Researcher: The target is a halocyanin domain-containing protein from Halobacteria, possibly just one domain of it: MYKTITSGRGNDYGNENETFDGWLDDVNNYTGVVDKMDVEQPEVVVGAEGNRGSFAFEPAAIKVSRGTTVKWVWTGEGGYHNVVDEGSSFESDLVQEEGSTFTHTFDSSGVYKYACTPHEALGMKGVIVVE

The starting antibody Fv is: VH: EVQLVESGGGVVQPGGSLRLSCAASGFTFEASIMHWVRQAPGKGLEWVSVIWYDGSRKYYADSVKGRFSISRDDSKNSLYLQMNSLRTEDTALYYCAKRTYLPYSGSPDGVYGILVWGQGTTVTVSS VL: QSVLTQPPSASGTPGQRVTISCSGSSSLIRKYAVNWYQQLPGTAPKLLIYSIDQRASGVPDRFSGSKSGTSASLAISGLQSEDEADYYCAAQLFGSRWVFGGGTKLTVL

A model of the two together, with the target as the first chain:
């Protein structure tokens, strides 16, 4: 059923590994990749309930079209959070205030693994799949 | 209580090798993220390396990359640092450190990582 | 040179307020949480402040941490002779990597 996906930013349509090489194995709010290909500006909640506290990105994994701007929105829960790409193609400020936002436009296809750096070991991680 | 006891330090010539050990107790070692941090005499702290709890992720400071190798043996609750091609600038007190979490008082669920330190073991690289 | 920059020394007299700065290249301070450690002579570092402004257990309230723009600060009010020590800022990066500031030697006159 599952296919191995690359750990880089390769193009792997339609057959994604649900664990992304184990990246989401410890993410307890991960239930699968949510299709947002038809959404103009999909939103991801920062500090959602999950991972034994307010340590979640919700949804944990989304799929978007190239050229999509994704918006992260802070709940104000769980203390300070940031949004940091493994490959450093996007890095938010570290903020805690409810209603804070961060945006990034994804122009290149691939799999983007990201985390909240202070809470990475608690499972505060996400994935953006860009097709 | 967390206890971290470093050993294996000593005097070695430039170009030599040394293996440091850290015996850990008072926590679930196999679920921990472990670090080495060093401090040259009269100098500041320098982070050296980290190993994640299953050994799958390792990172090194640029100053030691390619020469040092971090490892762990969960059956012995032990962390290691293999140091090769040693240079005089590697002379330092080497601390074993564990990542732990403390609560954030401004949020009921907020926690933040910090380092808990051992006492250190001394490495001297000299002719 | 350290990615986090601290003044190499600071001084004050008992009862005064001293501030120690920690600045980063680019915008590192803005993006990552900062901890502060105190190191008394001949001892391992001890945590003072974590997550920018949280005091560790047992740390007097005359120690405080803050962040503004690209700089973090440790302030010590009501300076006491036992505050004479080295002080380090530190930031946790992706993958649980760490960077430390160069340290500040605080002298109490």
């Amino acid at each position: 059923m599952y296919k191995t996906i690359t750990s880089g930013r390769g193009n792997d349509y339609g057959n994604e590994n649900e664990t992304f090489d184990g990246w989401l194995d410890d993410v307890n709010n991960y239930t699968g990749v949510v299709d947002k290909m038809d959404v103009e500006q999909p939103e991801v909640v920062v500090g959602a309930e999950g991972n034994r506290g307010s340590f979640a990105f919700e949804p944990a994994a989304i799929k978007v079209s190239r050229g999509t701007t994704v918006k992260w929105v802070w709940t104000g829960e769980g203390g300070y959070h940031n949004v940091v790409d493994e490959g450093s193609s996007f890095e938010s400020d570290l903020v805690q205030e409810e209603g804070s936002t961060f945006t990034h436009t994804f122009d290149s296809s691939g799999v983007y693994k990201y985390a909240c750096t202070p809470h990475e070991a608690l499972g505060m991680k996400g994935v953006i799949v860009v097709e | 209580e967390v206890q971290l006891v470093e050993s294996g330090g000593g005097v070695v010539q430039p170009g030599g090798s040394l293996r440091l050990s850290c015996a850990a107790s008072g926590f679930t070692f196999e679920a921990s993220i472990m670090h080495w941090v060093r401090q040259a005499p009269g100098k500041g702290l320098e982070w050296v390396s980290v190993i994640w709890y299953d050994g799958s992720r390792k990172y090194y400071a640029d100053s030691v990359k390619g020469r040092f190798s971090i490892s762990r043996d969960d059956s012995k609750n032990s962390l290691y640092l293999q140091m090769n091609s040693l240079r005089t600038e590697d002379t330092a007190l080497y601390y074993c450190a564990k990542r732990t979490y403390l609560p954030y008082s401004g949020s009921p669920d907020g926690v933040y990582g910090i380092l808990v330190w051992g006492q250190g073991t001394t490495v001297t690289v000299s002719s | 040179q350290s990615v986090l920059t601290q003044p190499p020394s600071a001084s004050g007299t008992p009862g005064q307020r001293v501030t120690i700065s920690c600045s980063g290249s680019s915008s590192l301070i803005r993006k990552y949480a900062v901890n502060w450690y105190q190191q008394l002579p001949g001892t391992a570092p001890k945590l003072l402040i974590y997550s920018i402004d949280q005091r560790a257990s047992g740390v007097p309230d005359r120690f405080s941490g803050s962040k503004s723009g690209t700089s973090a600060s440790l302030a010590i009010s009501g300076l006491q002779s036992e505050d004479e020590a080295d002080y380090y800022c530190a930031a946790q990066l992706f993958g649980s990597r760490w960077v430390f500031g160069g340290g500040t030697k605080l002298t109490v006159l």

Modeller: Every structure and binding outcome here is a prediction from modelled complexes, not a measurement.

Researcher: Numbering sequentially along the heavy chain (HC) and light chain (LC), what does LC Q92K do?

Modeller: It is predicted to weaken binding severely. LC Gln92, in CDR-L3, hydrogen-bonds to the backbone of target Thr117. With lysine, the complex has no reliable placement, so its new contacts are unknown. A longer, charged side chain may fit poorly where a neutral amide approaches the target's backbone. The starting Fv remains the working design.

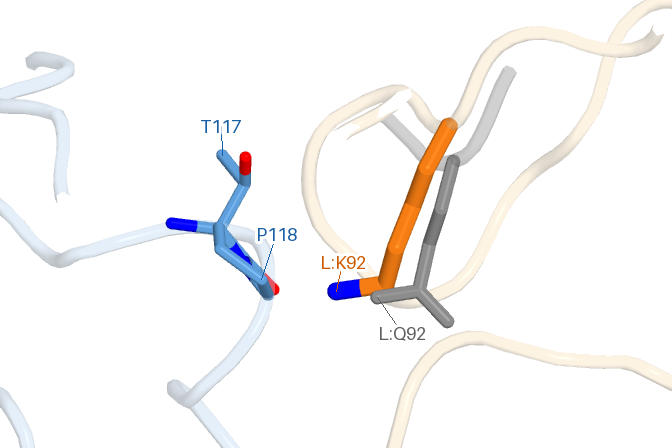
LC Q92K is overlaid on the earlier pose near target Thr117 and Pro118, with the old side chain gray, the new one orange and target residues blue. These views use one predicted model apiece and draw its polar contacts as dashes; the text goes by what most predictions agree on, which may be fewer bonds.

Researcher: What about HC R57Y, in CDR-H2?

Modeller: That variant is a far poorer predicted binder. HC Arg57 forms a salt bridge with target Glu120, although it also lies near the like charge of target Lys125. Tyrosine cannot make that bridge, and the model finds no convincing arrangement for the variant. I infer that attraction to the glutamate is worth more than relief from the lysine.

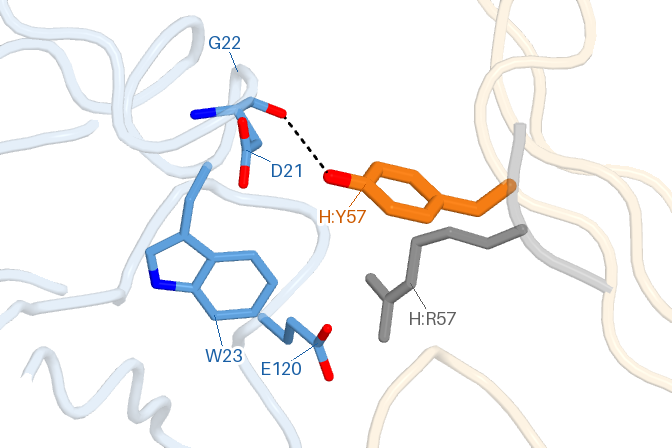
HC R57Y is shown with target Asp21, Gly22, Trp23 and Glu120.

Researcher: HC W52Y exchanges one aromatic for another in the same loop. How does it fare?

Modeller: It is expected to reduce affinity sharply. HC Trp52 rests against target Glu120 and Ala121, in a helical stretch, whereas the tyrosine variant's position is too uncertain to interpret. The broad indole probably covers this surface in a way that a smaller ring cannot.

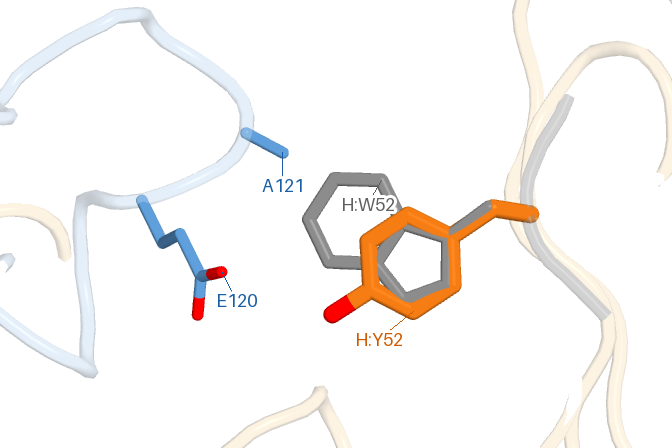
HC W52Y is superimposed on the earlier pose beside target Glu120 and Ala121.

Researcher: And LC F94Y, which adds only a hydroxyl?

Modeller: The change is predicted to be strongly deleterious. LC Phe94, in CDR-L3, nestles among target Trp23, Val84, Glu86, Ala115, Thr117 and Glu120. Tyrosine keeps much of this but loses Ala115 and Glu120, and a new contact between LC Ala33 and target Pro118 does not compensate. The site may lack room for the hydroxyl, or a partner to satisfy it.

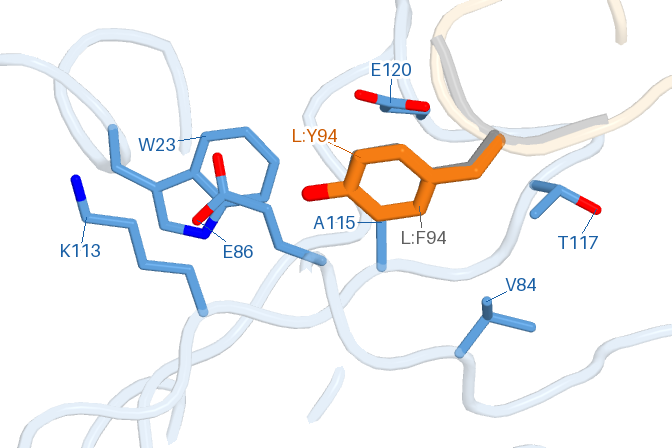
LC F94Y appears among target Trp23, Val84, Glu86, Lys113, Ala115, Thr117 and Glu120.

Researcher: What happens with the larger ring of LC F94W?

Modeller: This is expected to hurt badly as well. The phenylalanine's snug packing gives way to a complex the model cannot place with confidence. Tyrosine and tryptophan both add bulk and a polar group, which suggests that the site suits a plain phenyl ring. The working design is still the starting one.

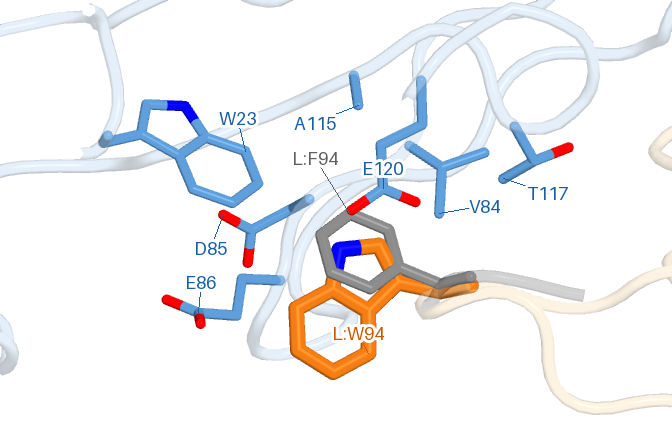
LC F94W is laid onto the earlier pose, with target Trp23, Val84, Glu86, Ala115 and Thr117 among the residues drawn.

Researcher: Suppose HC W52A, HC V111W and LC K31N come together?

Modeller: The combination is predicted to weaken binding greatly. Alanine removes the indole that lies on target Glu120 and Ala121. HC Val111, in CDR-H3, touches target Phe55 and makes a backbone hydrogen bond to His119, so tryptophan could crowd that spot. LC Lys31, in CDR-L1, has a backbone hydrogen bond to target Asn82 and a salt bridge to Glu91, and asparagine lacks the charge for the latter. No dependable structure emerges, and the blame cannot be divided.

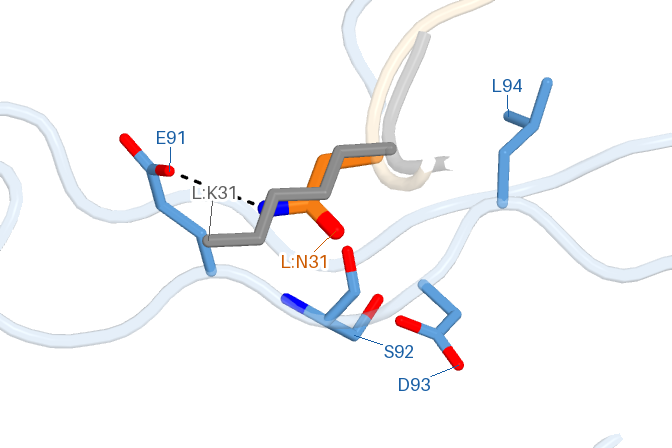
LC K31N is shown alongside target Glu91, Ser92, Asp93 and Leu94.

Researcher: How about LC L28I, in CDR-L1?

Modeller: It is expected to enhance affinity, and it becomes the working design. Neither leucine nor isoleucine keeps any steady contact with the target. The gains come elsewhere: LC Tyr32 hydrogen-bonds to target Glu91, and HC Tyr112, in CDR-H3, settles against target Ala121 and Leu122. Branching closer to the backbone may subtly reshape CDR-L1, but the contacts do not establish a mechanism.

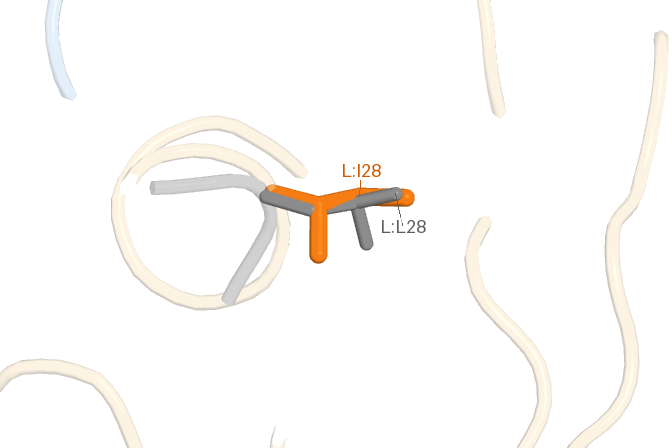
LC L28I is shown with no target residue close enough to be drawn.

Researcher: On that background, what do HC A31L, HC R57Y and LC F94M give?

Modeller: A much poorer predicted binder. HC Ala31, in CDR-H1, has no lasting target contact to lose. However, HC Arg57 gives up the charge that pairs with target Glu120, and flexible methionine replaces the ring seated by target Trp23, Val84 and Ala115. The resulting placement is unreliable. R57Y is already predicted to be damaging alone, so this says little about the other changes.

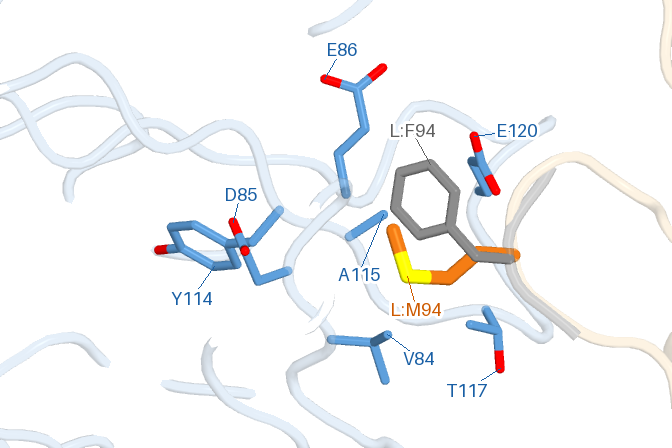
LC F94M is overlaid on the earlier pose near target Val84, Asp85, Glu86, Tyr114, Ala115 and Thr117.

Researcher: What is the effect of HC Y104D, in CDR-H3?

Modeller: It is predicted to strengthen binding, so it joins L28I in the working design. HC Tyr104 leans on target Gly79, while aspartate makes no persistent contact. Elsewhere, LC Ala33 now meets target Pro118. The tyrosine's packing seems dispensable, but these contacts do not really explain the improvement.

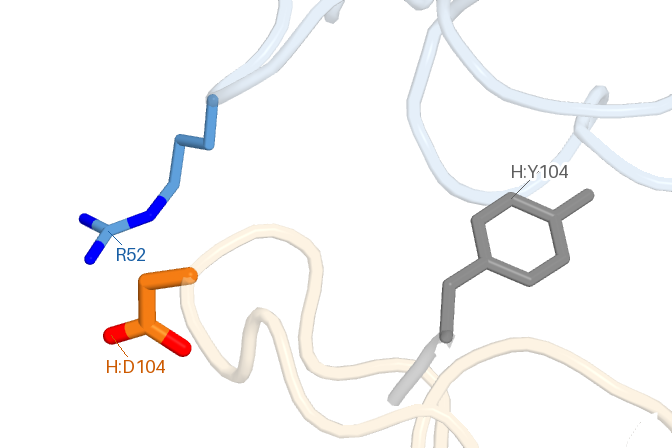
HC Y104D is shown near target Arg52, with the old binder laid onto the new pose.

Researcher: How does LC Q92K behave in this working design?

Modeller: Once more it is expected to reduce affinity drastically. Here LC Gln92 only grazes target Thr117 and Pro118, yet lysine again leaves the complex without a trustworthy model. Losing the original hydrogen bond therefore seems an incomplete explanation. Lysine's own length or charge is the likelier problem.

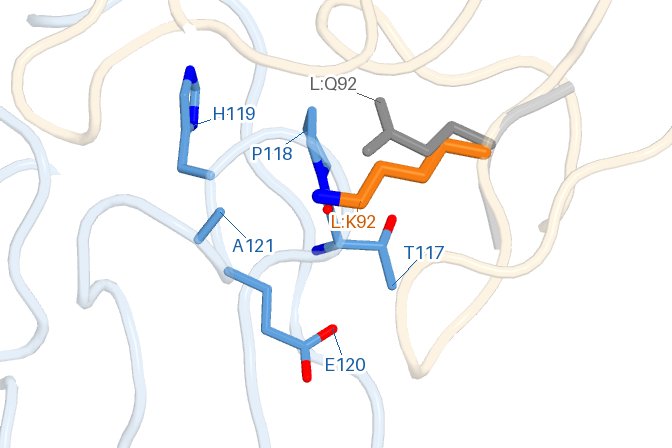
LC Q92K is superimposed on the earlier pose beside target Thr117, Pro118, His119, Glu120 and Ala121.

Researcher: Take LC Y32H, LC L93Q and LC F94K together. What is predicted?

Modeller: They are predicted to be highly deleterious. LC Tyr32 lies against target Thr117 and hydrogen-bonds to Glu91, a span that histidine may be too short to cover. LC Leu93 just brushes target Thr117. Lysine at LC position 94 brings charge to a patch containing target Asp85 and Glu86, but sacrifices the ring that also packs against Trp23, Val84, Tyr114 and Ala115. The variant's arrangement is unresolved, and no single change is isolated.

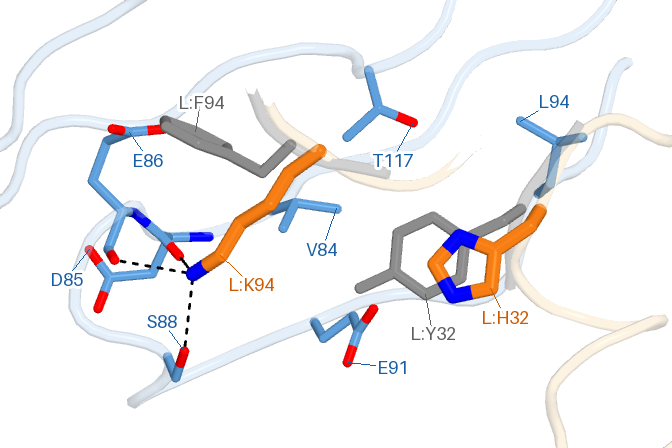
LC F94K and LC Y32H are shown with target Val84, Asp85, Glu86, Glu91 and Thr117 among the nearby residues.

Researcher: And HC R57E with HC Y101W and LC R30L?

Modeller: That set is expected to hurt a great deal. HC Glu57 loses the salt bridge to target Glu120 and holds no steady contact. LC Leu30, in CDR-L1, keeps the backbone hydrogen bond to target Leu94 but loses arginine's packing and salt bridge with Asp93. LC Ala33 and LC Ile52 also slip off target Pro118 and Leu94, respectively.

There are gains. In CDR-H3, HC Trp101 packs against target Ala121 and Leu122 where tyrosine only skims Ala121, and LC Gln92 recovers its bond to target Thr117. The lost charge pairs plausibly outweigh these, though the changes cannot be separated.

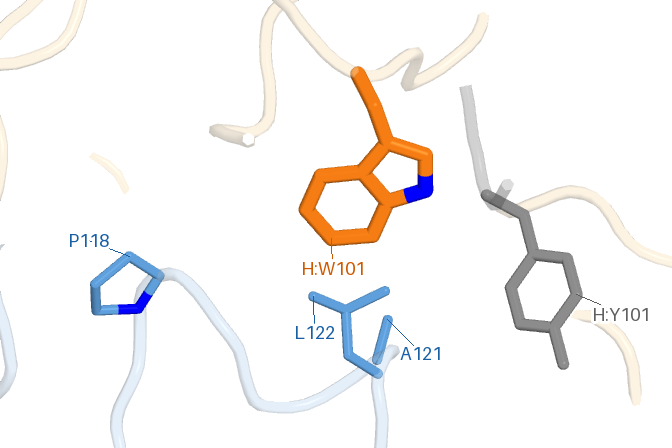
HC Y101W is shown by target Pro118, Ala121 and Leu122, with the old binder laid onto the new pose.

Researcher: What about HC I33L, HC R99E and HC D104Y, which restores the original tyrosine?

Modeller: Together they are predicted to be beneficial, and this variant becomes the working design. HC position 33, in CDR-H1, lightly touches target Ala121 with either side chain. HC Arg99, in CDR-H3, does likewise, but glutamate makes no stable contact. Nor does either residue at HC position 104.

Nearby, HC Gly110 gains a backbone hydrogen bond to target His119, and HC Val111 packs against target Pro118 and His119. Meanwhile LC Ala33 leaves target Pro118, and LC Ile52 and framework LC Lys67 release target Leu94. CDR-H3 may be seating better, but no individual change can take the credit.

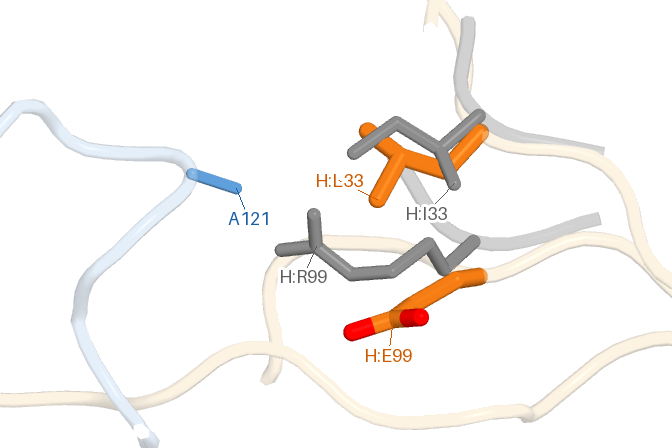
HC R99E and HC I33L are shown with target Ala121.

Researcher: How do HC R57V, LC K31L and LC F94V compare with that?

Modeller: They are predicted to weaken binding substantially, so the working design stands. HC Val57 loses arginine's salt bridge to target Glu120 and its packing against Trp23. LC Leu31 touches target Glu91 and Ser92, but lacks the salt bridge to Glu91 and the backbone bond to Asn82. LC Val94 reaches target Val84, Glu86 and Thr117 while missing Trp23, Asp85, Tyr114 and Ala115. LC Tyr32 also drops its bond to target Glu91, although HC Trp52 picks up target Lys125. Lost charge pairing and an underfilled site could both contribute.

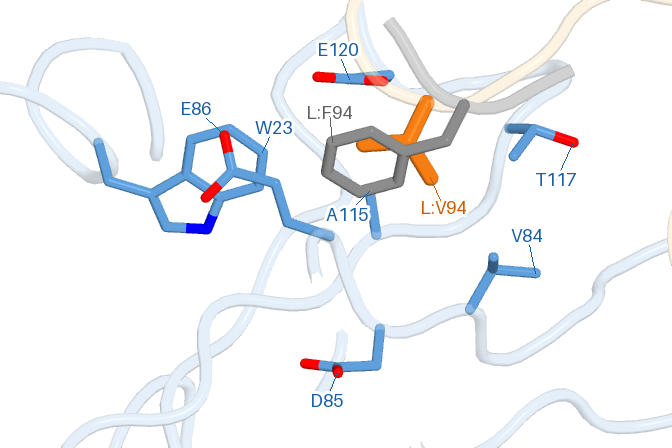
LC F94V appears among target Trp23, Val84, Asp85, Glu86, Ala115, Thr117 and Glu120.

Researcher: Which design is best overall?

Modeller: The one carrying LC L28I, HC I33L and HC R99E, with HC Tyr104 restored. It is a far better predicted binder than the start, with a confidently modelled interface: VH: EVQLVESGGGVVQPGGSLRLSCAASGFTFEASLMHWVRQAPGKGLEWVSVIWYDGSRKYYADSVKGRFSISRDDSKNSLYLQMNSLRTEDTALYYCAKETYLPYSGSPDGVYGILVWGQGTTVTVSS VL: QSVLTQPPSASGTPGQRVTISCSGSSSIIRKYAVNWYQQLPGTAPKLLIYSIDQRASGVPDRFSGSKSGTSASLAISGLQSEDEADYYCAAQLFGSRWVFGGGTKLTVL

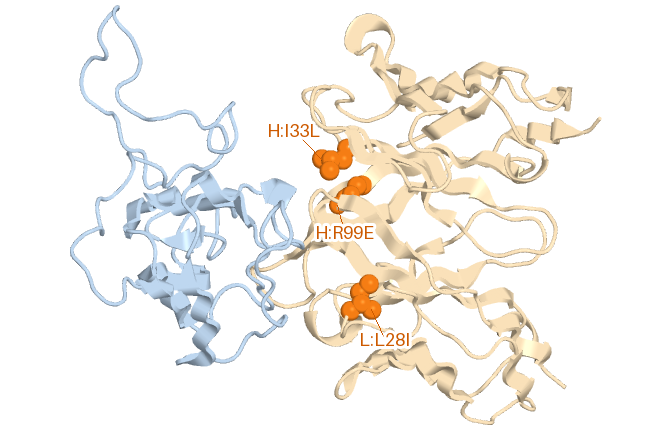
The whole final complex shows the target in pale blue, the binder in pale orange and side chains that differ from the start as orange spheres.

Researcher: What does this target want from a binder?

Modeller: The predictions favor phenylalanine at LC position 94, packed among target Trp23, Val84 and Ala115, and tryptophan at HC position 52, over target Glu120 and Ala121. They also favor positive side chains facing the target's acids: HC Arg57 with Glu120, LC Arg30 with Asp93, and LC Lys31 with Glu91. Arg57 has the most direct support, since the other two change only in combinations.

In the best model, HC Gly110, Val111 and Tyr112 follow the target from Pro118 to Leu122 through backbone hydrogen bonds and nonpolar packing, while LC Tyr32 donates a hydrogen bond to target Glu91.

The predictions argue against removing those positive charges, shrinking HC Trp52, enlarging LC Phe94 or putting lysine at LC position 92. The predicted gains come from positions with little or no direct target contact, while the main anchoring side chains stay in place.